# Fitting a minibinder to the sensor kinase TodS

A binder for this site has to cover oily and aromatic side chains while accommodating the charges and backbone polar groups between them. Burying hydrocarbon is generally favorable, but burying a polar group without a partner is costly. The target is the sensor histidine kinase TodS from Gimesia, possibly a single domain of it, and the binder is a helical protein of 77 residues.

Target sequence: MKEQIQAASTDLLEPTSRTTILCVDDDPDITCAIQKILSNYDVDVISDCCGRLGTWDVYKKKPDLIITDLRMPDGDGQHLLEEVKVNAQTSHIPVIVLTGQRDAHLPGRLRHLGAAGFLQKPVHYTSLLAEIRRFVSLTSLDWATANKNGLVYKQTEIQTFLEYEDE

Starting binder: SVPNFDAFFNSIERAMDQFSPAEQRRLHRKLIRELRRQGFPDAAEALRQSDPNDIRGFLDSAREAYRAEVFAKAMAQ

Co-folded model of the target and the binder:
């Protein structure tokens, strides 16, 4: 999934950078699901499994948006949020916190630390997309890019599916 | 098999004018079976409840339910 998105070509005469979203969560099911939903849009998704790797990729990749969990084994998401907001080169990047922690005071504390958004797990995919859209555009992949990325089935493949007899 | 249902639904939708009404109803039945076989029972049930004579409608229902099911499985611990 990630390699297909990263294979999108750029125009060398008029280089355009795709919107980059960094997702930091130690649960690979979460990062894979977010990548899968976002693969329908013209964005690059970077996934990291801990706050330390996430912090490194913020500085190295300068994403347009960060989605992070709070509790991770190797550097928590609150530390990531604080590091991003204290550095003048990264403080403009919006951070959405997506967490399973249930604490009525948590959203206010995270807003005080500079979080741009907060979502409580479990979250429906449409709520996640709505929160992302507050900060970046989510444009559907055009057909040509989808085809290059192997996200298109040909008419013959659909006809084969129709004609296949399942036992 | 259908390894990427989002892509498959989108491709059918783009080509939907090329299917006869009988073929559209057959797509509906086969998509239900395939979603069940690949472990997406909620998406299969949403598709089953949709109108097999309304291809745009049943693809929309399947897509939304599939995406919700994928995401919900990831959110469950």
């Amino acid at each position: 999934m990630k390699e297909q998105i990263q294979a999108a070509s750029t125009d060398l005469l008029e280089p355009t950078s795709r919107t980059t979203i960094l997702c930091v969560d130690d649960d690979p099911d979460i990062t894979c699901a977010i990548q899968k939903i976002l693969s329908n849009y013209d964005v690059d998704v970077i996934s990291d499994c801990c706050g330390r790797l996430g912090t490194w990729d913020v500085y190295k990749k300068k994403p347009d948006l960060i989605i992070t969990d709070l509790r991770m084994p190797d550097g928590d998401g609150q530390h990531l949020l604080e590091e991003v907001k204290v550095n003048a080169q990264t403080s403009h990047i919006p951070v959405i916190v997506l967490t399973g922690q249930r604490d009525a005071h948590l959203p206010g504390r995270l807003r005080h630390l500079g979080a741009a958004g907060f979502l409580q797990k479990p979250v429906h995919y449409t709520s996640l997309l709505a929160e992302i859209r507050r900060f970046v555009s989510l444009t559907s992949l055009d057909w040509a890019t989808a085809n290059k990325n192997g996200l298109v089935y040909k008419q013959t493949e659909i006809q084969t599916f129709l004609e296949y007899e399942d036992e | 098999s259908v390894p990427n249902f989002d892509a498959f639904f989108n491709s059918i939708e783009r080509a939907m004018d090329q299917f006869s009404p009988a073929e559209q109803r057959r797509l509906h039945r086969k998509l239900i079976r395939e979603l069940r076989r690949q472990g997406f029972p909620d998406a299969a049930e949403a598709l089953r409840q949709s109108d097999p004579n309304d291809i745009r409608g049943f693809l929309d229902s399947a897509r939304e339910a599939y995406r919700a099911e994928v995401f919900a499985k990831a959110m469950a611990q």

All structures and binding effects here come from a model, with nothing measured in the laboratory. Each trial is compared with the parent, the best design up to that point.

## The aromatic contacts and helix 2

Trial 1 combines F8A and F71E and comes out far behind in the prediction. In the parent, binder Phe8 packs against the target's Tyr153, Ile158 and Phe161, while Phe71 sits among target residues including Ile34, Ile37, Val123 and Tyr125. The variant has no reliable pose. Removing one ring and putting a charge in place of the other plausibly undermines both patches, though their shares cannot be separated.

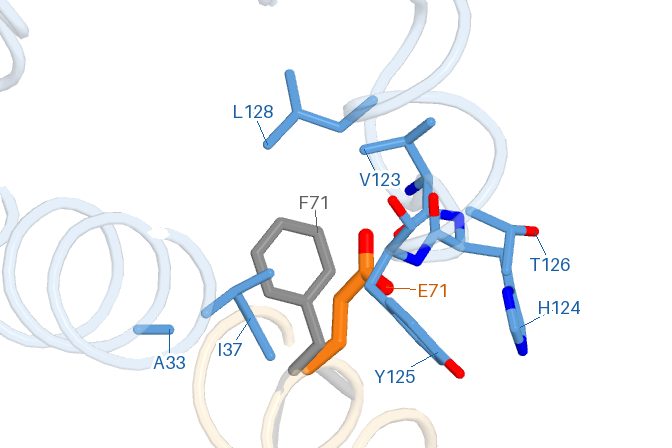
F71E overlaid on the parent's pose near target Ile37, Val123 and Tyr125, with the old side chain gray, the new one orange and target residues blue. In every panel, a dashed line is a polar contact in that particular model; the discussion ignores those that don't recur across predictions.

In trial 2, R33K on helix 2 comes out level in the prediction. Arginine forms a salt bridge with the target's Asp166, which lysine hardly reaches, so that bridge appears to matter little.

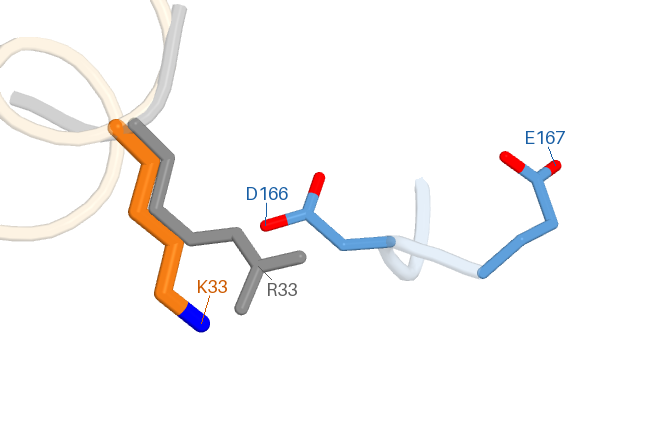
R33K beside target Asp166 and Glu167.

F19Y, in trial 3, also leaves the prediction about even. This loop residue keeps its packing on the target's Ile158, gives up Leu162 and gains a hydrogen bond to Gln155. The exchanges may cancel, and the parent stays.

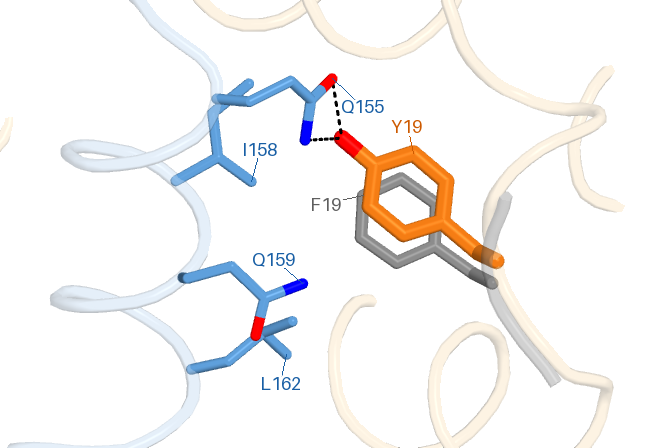
F19Y with target Gln155, Ile158 and Leu162.

## Helix 4 and the N-terminal segment

Trial 4 makes R67M on helix 4, which falls behind in the prediction. Arginine lies against the target's Ile37 and Tyr125, whereas methionine keeps only Ile37. Binder Asp6 also trades its hydrogen bond with target Asn40 for a salt bridge with Lys36. Arginine's long stem and polar tip may suit this partly polar edge better.

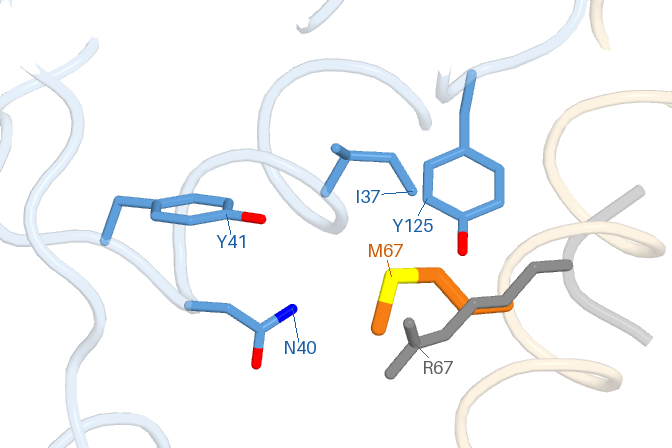
R67M among target Ile37, Asn40 and Tyr125.

Pairing R14Y with R67M in trial 5 likewise comes out behind. Tyr14 on helix 1 packs on the target's Trp143, as arginine does, and Met67 again misses Tyr125. The new ring offers no evident rescue.

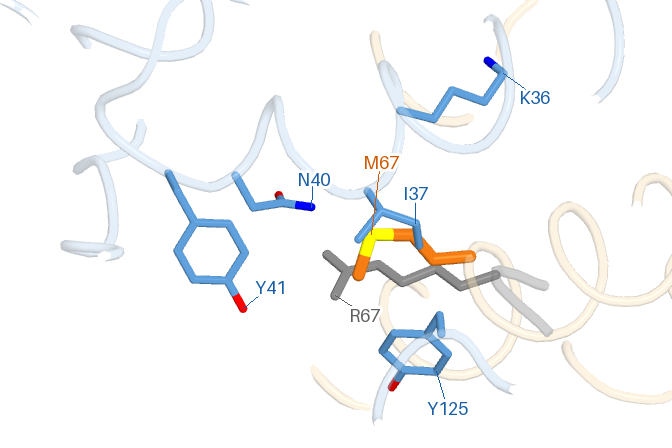
R67M near target Lys36, Ile37 and Tyr125.

With P3R, trial 6 comes out ahead in the prediction. In the N-terminal loop, proline packs on the target's Tyr153, while arginine hydrogen-bonds to it through the backbone. Proline lacks an amide hydrogen and restricts the chain, so replacing it may improve backbone pairing. Although binder Gln77 loses its hydrogen bond to target Asp27, this variant becomes the parent.

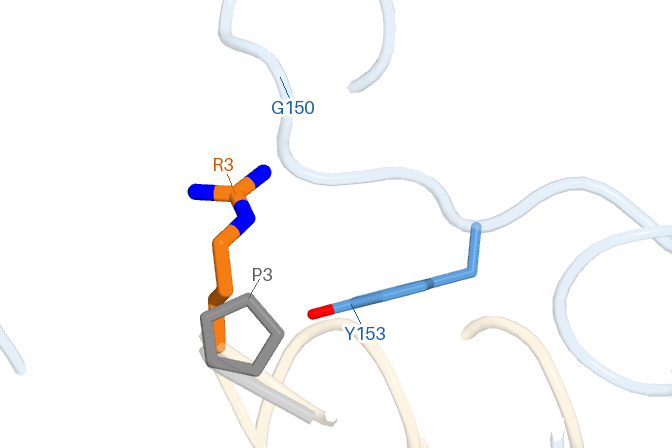
P3R next to target Gly150 and Tyr153.

## Along the binder's helical faces

Trial 7, F19I with R26I, lands far behind in the prediction. Binder Phe19 covers the target's Ile158 and Leu162, and Arg26 both packs on Leu162 and hydrogen-bonds to its backbone. Ile19 makes no lasting contact, and Ile26 only grazes Leu162. The shorter, branched side chains probably lack the reach, but neither is tested alone.

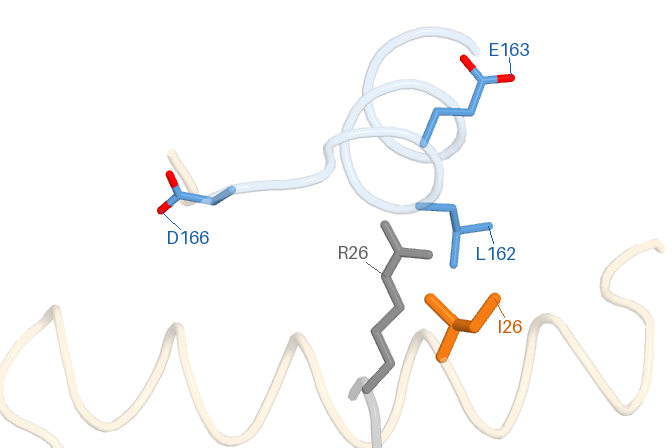
R26I near target Leu162, Glu163 and Asp166.

N10H on helix 1 puts trial 8 behind the parent. Asparagine only brushes the target's Asn40, and histidine finds no steady partner. So small a change in contacts does not explain the predicted loss.

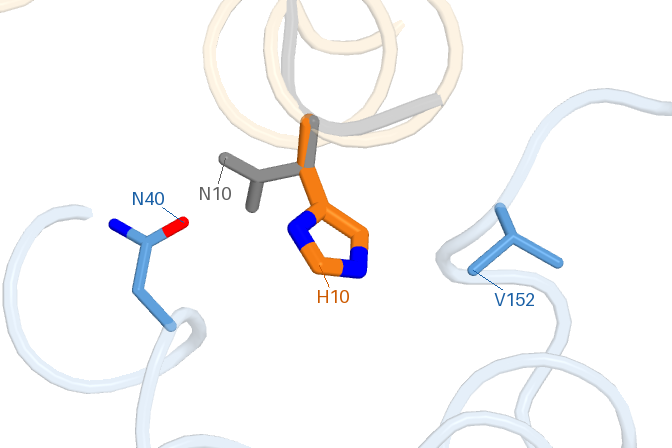
N10H with target Asn40 and Val152.

In trial 9, E64K and A68L on helix 4 together come out far behind. Glu64's faint contact with the target's Tyr125 disappears with lysine. Ala68 fits against target His124 and Tyr125, but leucine retains only Tyr125. Crowding is a possible cause, as is the charge reversal.

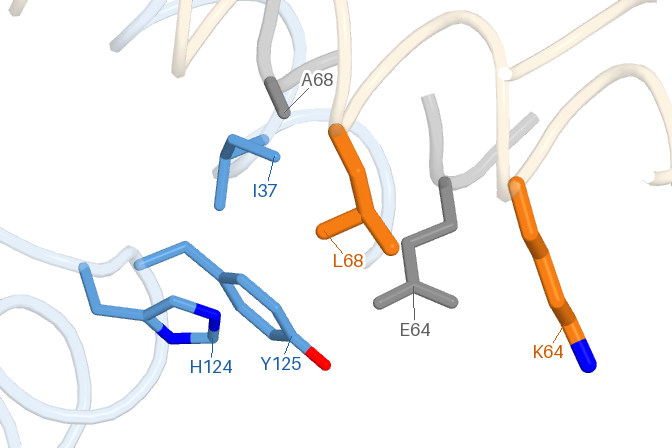
A68L and E64K beside target His124 and Tyr125.

The prediction places trial 10, L27I, behind. Leucine on helix 2 touches the target's Phe161 and Leu162, while isoleucine reaches only Leu162. The two are equally large, which suggests that branching near the backbone spoils the fit.

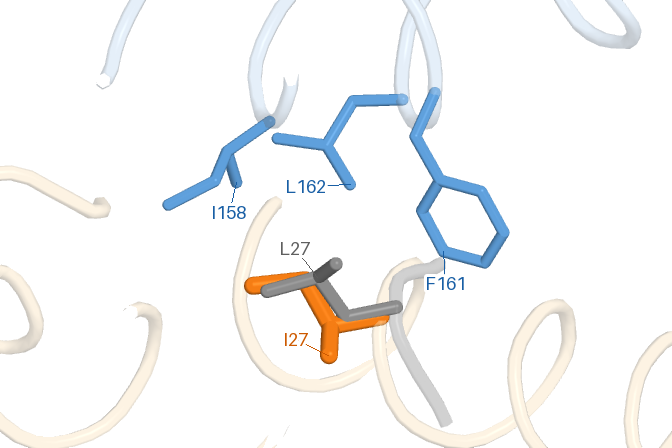
L27I facing target Ile158, Phe161 and Leu162.

Trial 11 joins E64D to F71E and finishes far behind in the prediction. Again no dependable pose emerges. Binder Glu64 has only marginal contact with the target's Tyr125, whereas Phe71 is surrounded by largely nonpolar residues. Glu71, shared with trial 1, is therefore the likelier cause.

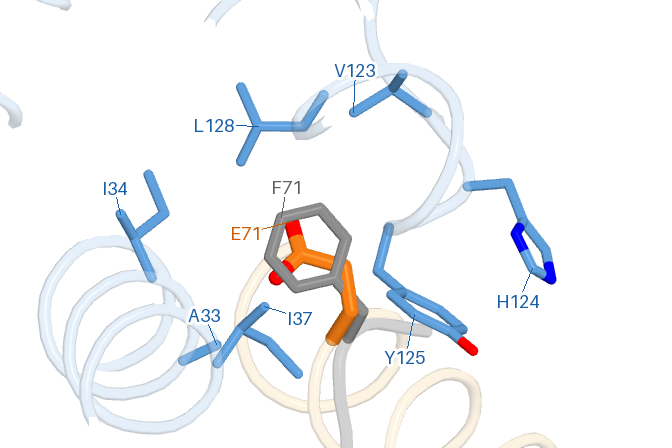
F71E overlaid on the parent's pose among target Ile34, Ile37, Val123 and Leu128.

N10P, in trial 12, also comes out far behind. Proline packs on the target's Trp143 and Asn147, where asparagine merely skims Asn40. However, binder Phe8 loses target Ile158 and Arg67 loses Tyr125. Proline interrupts helical hydrogen bonding, so a distorted helix 1 may outweigh the new contacts.

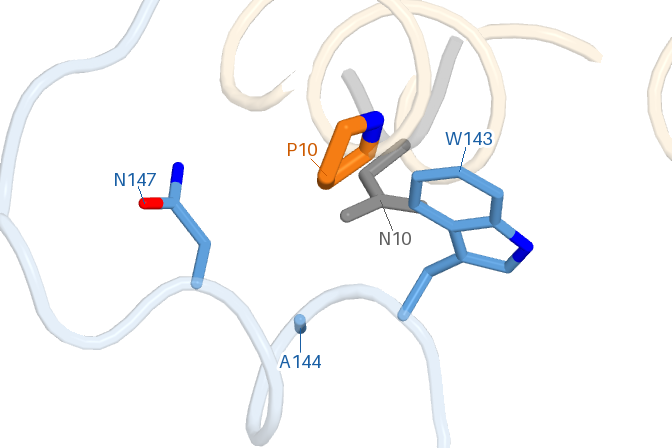
N10P near target Trp143 and Asn147, with the old binder overlaid on the new pose.

Trial 13 introduces F8M and A15L on helix 1 and moves ahead in the prediction. Met8 keeps the target's Tyr153 and Phe161 but releases Ile158. Leu15 packs on target Gln155, which alanine scarcely touches, and binder Arg3 gains a salt bridge to Glu157. Flexible methionine and larger leucine may together improve the fit, though neither earns individual credit. Both join P3R in the parent.

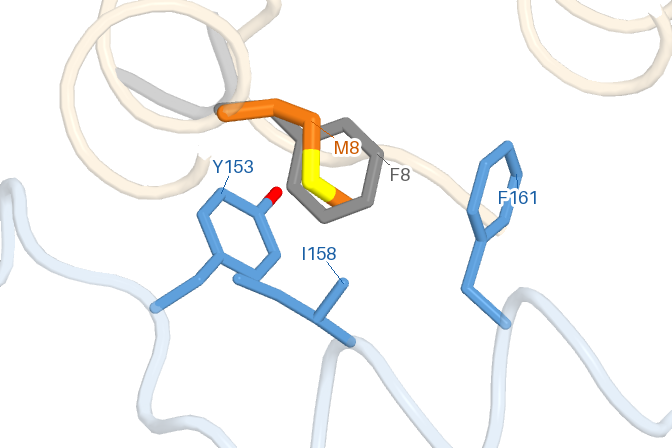
F8M against target Tyr153, Ile158 and Phe161.

## Around the target's Tyr125 and Phe161

For trial 14, A68S, the prediction is essentially a tie. Serine adds a hydrogen bond to the target's His124 but drops alanine's packing on Tyr125, which now hydrogen-bonds to binder Glu64. A small polar residue seems tolerable, but alanine is retained.

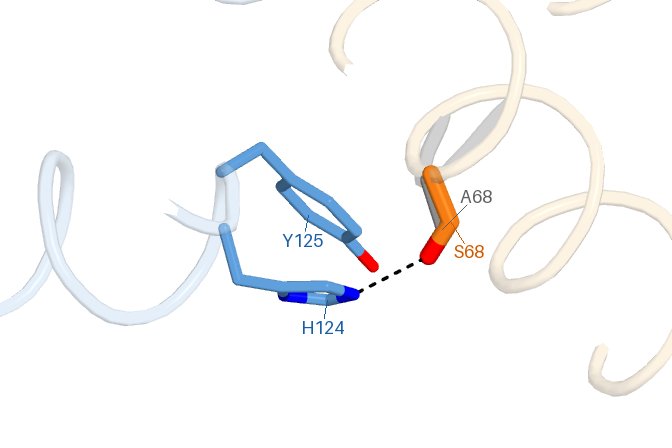
A68S beside target His124 and Tyr125.

Trial 15 combines the reversion M8F with R67M and comes out behind. Phe8 recovers the target's Ile158. Met67 holds Ile37 and Tyr125 but loses the contact that Arg67 now makes with Asn40. Since R67M is unfavorable alone in trial 4, this result cannot establish methionine's superiority at position 8.

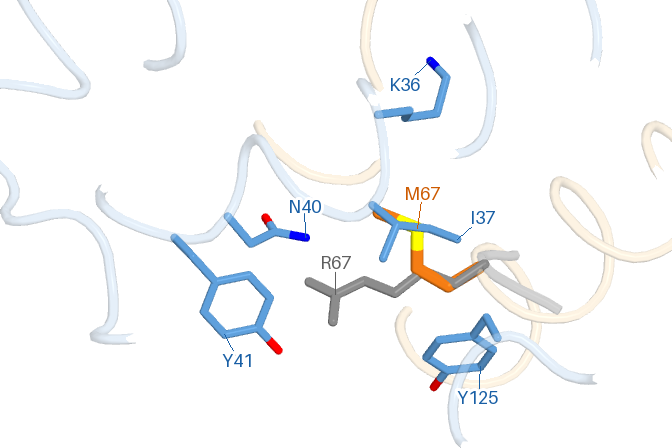
R67M with target Ile37, Asn40 and Tyr125.

E34F on helix 2 leaves trial 16 behind in the prediction. Glutamate and phenylalanine both pack on the target's Phe161, so the ring finds no new partner. Meanwhile binder Val2 loses Phe161, perhaps displaced by the added bulk.

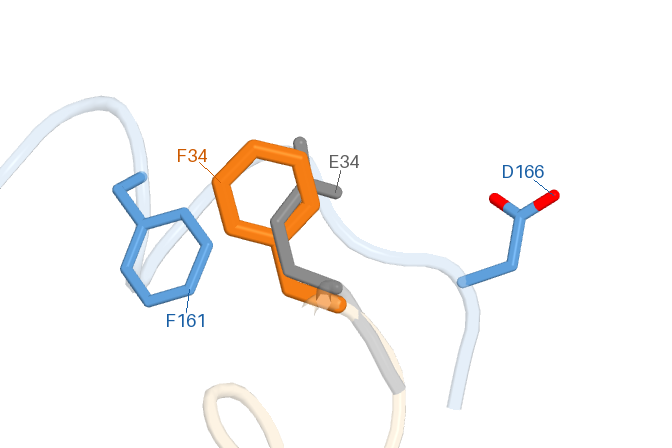
E34F near target Phe161 and Asp166.

Trial 17 applies R14Y and R67M to the current parent and comes out far behind. Tyr14 adds the target's Val152 to Trp143, but Met67 loses Asn40. Binder Ser11 and Ile12 also lose their packing on target Tyr153 and Ile158, respectively, hinting at a shifted helix 1. Met67 retains Tyr125 here, so losing that ring cannot be the general explanation for its poor showing.

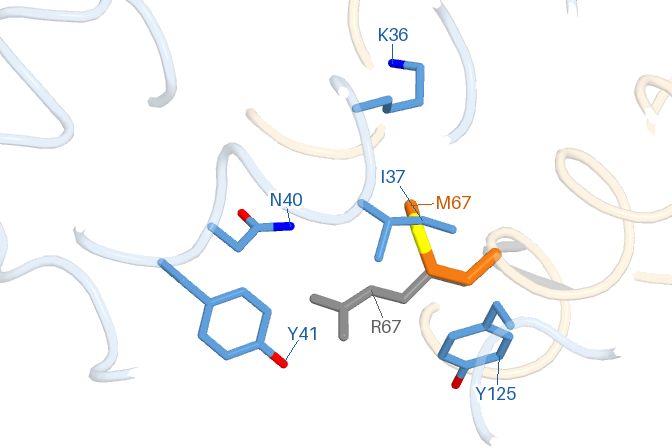
R67M near target Ile37, Asn40, Tyr41 and Tyr125.

## What the target asks of a binder

The best design comes from trial 13 and carries P3R, F8M and A15L. It comes out far ahead of the start in the prediction, with a confidently modelled interface.

Final binder: SVRNFDAMFNSIERLMDQFSPAEQRRLHRKLIRELRRQGFPDAAEALRQSDPNDIRGFLDSAREAYRAEVFAKAMAQ

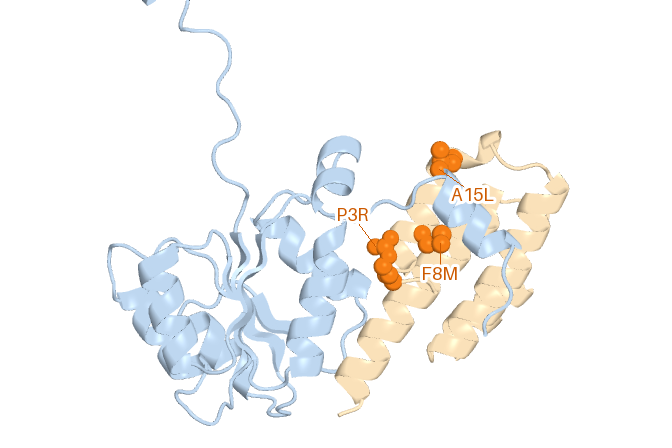
The final complex, with the target pale blue, the binder pale orange and side chains that differ from the start as orange spheres.

The predictions favor a binder that covers two hydrophobic patches. On the one around the target's Ile30, Ile37 and Tyr125, they favor aromatic Phe71, flanked by Met75, arginine rather than methionine at 67, and a small alanine or serine at 68.

On the other, formed by the target's Tyr153, Ile158, Phe161 and Leu162, they favor leucine at binder position 27, phenylalanine or tyrosine at 19, and the pairing of Met8 with Leu15. At the margins, Arg3 offers a backbone hydrogen bond and a charge for target Glu157, Arg26 reaches the target's backbone, and position 33 accepts arginine or lysine.

The predictions argue against a charge at 71, proline or histidine at 10, phenylalanine at 34, isoleucine at 27, and the pairs F19I with R26I and E64K with A68L. Added hydrophobicity is no guarantee of better predicted binding, because a side chain must also fit without disturbing its neighbors.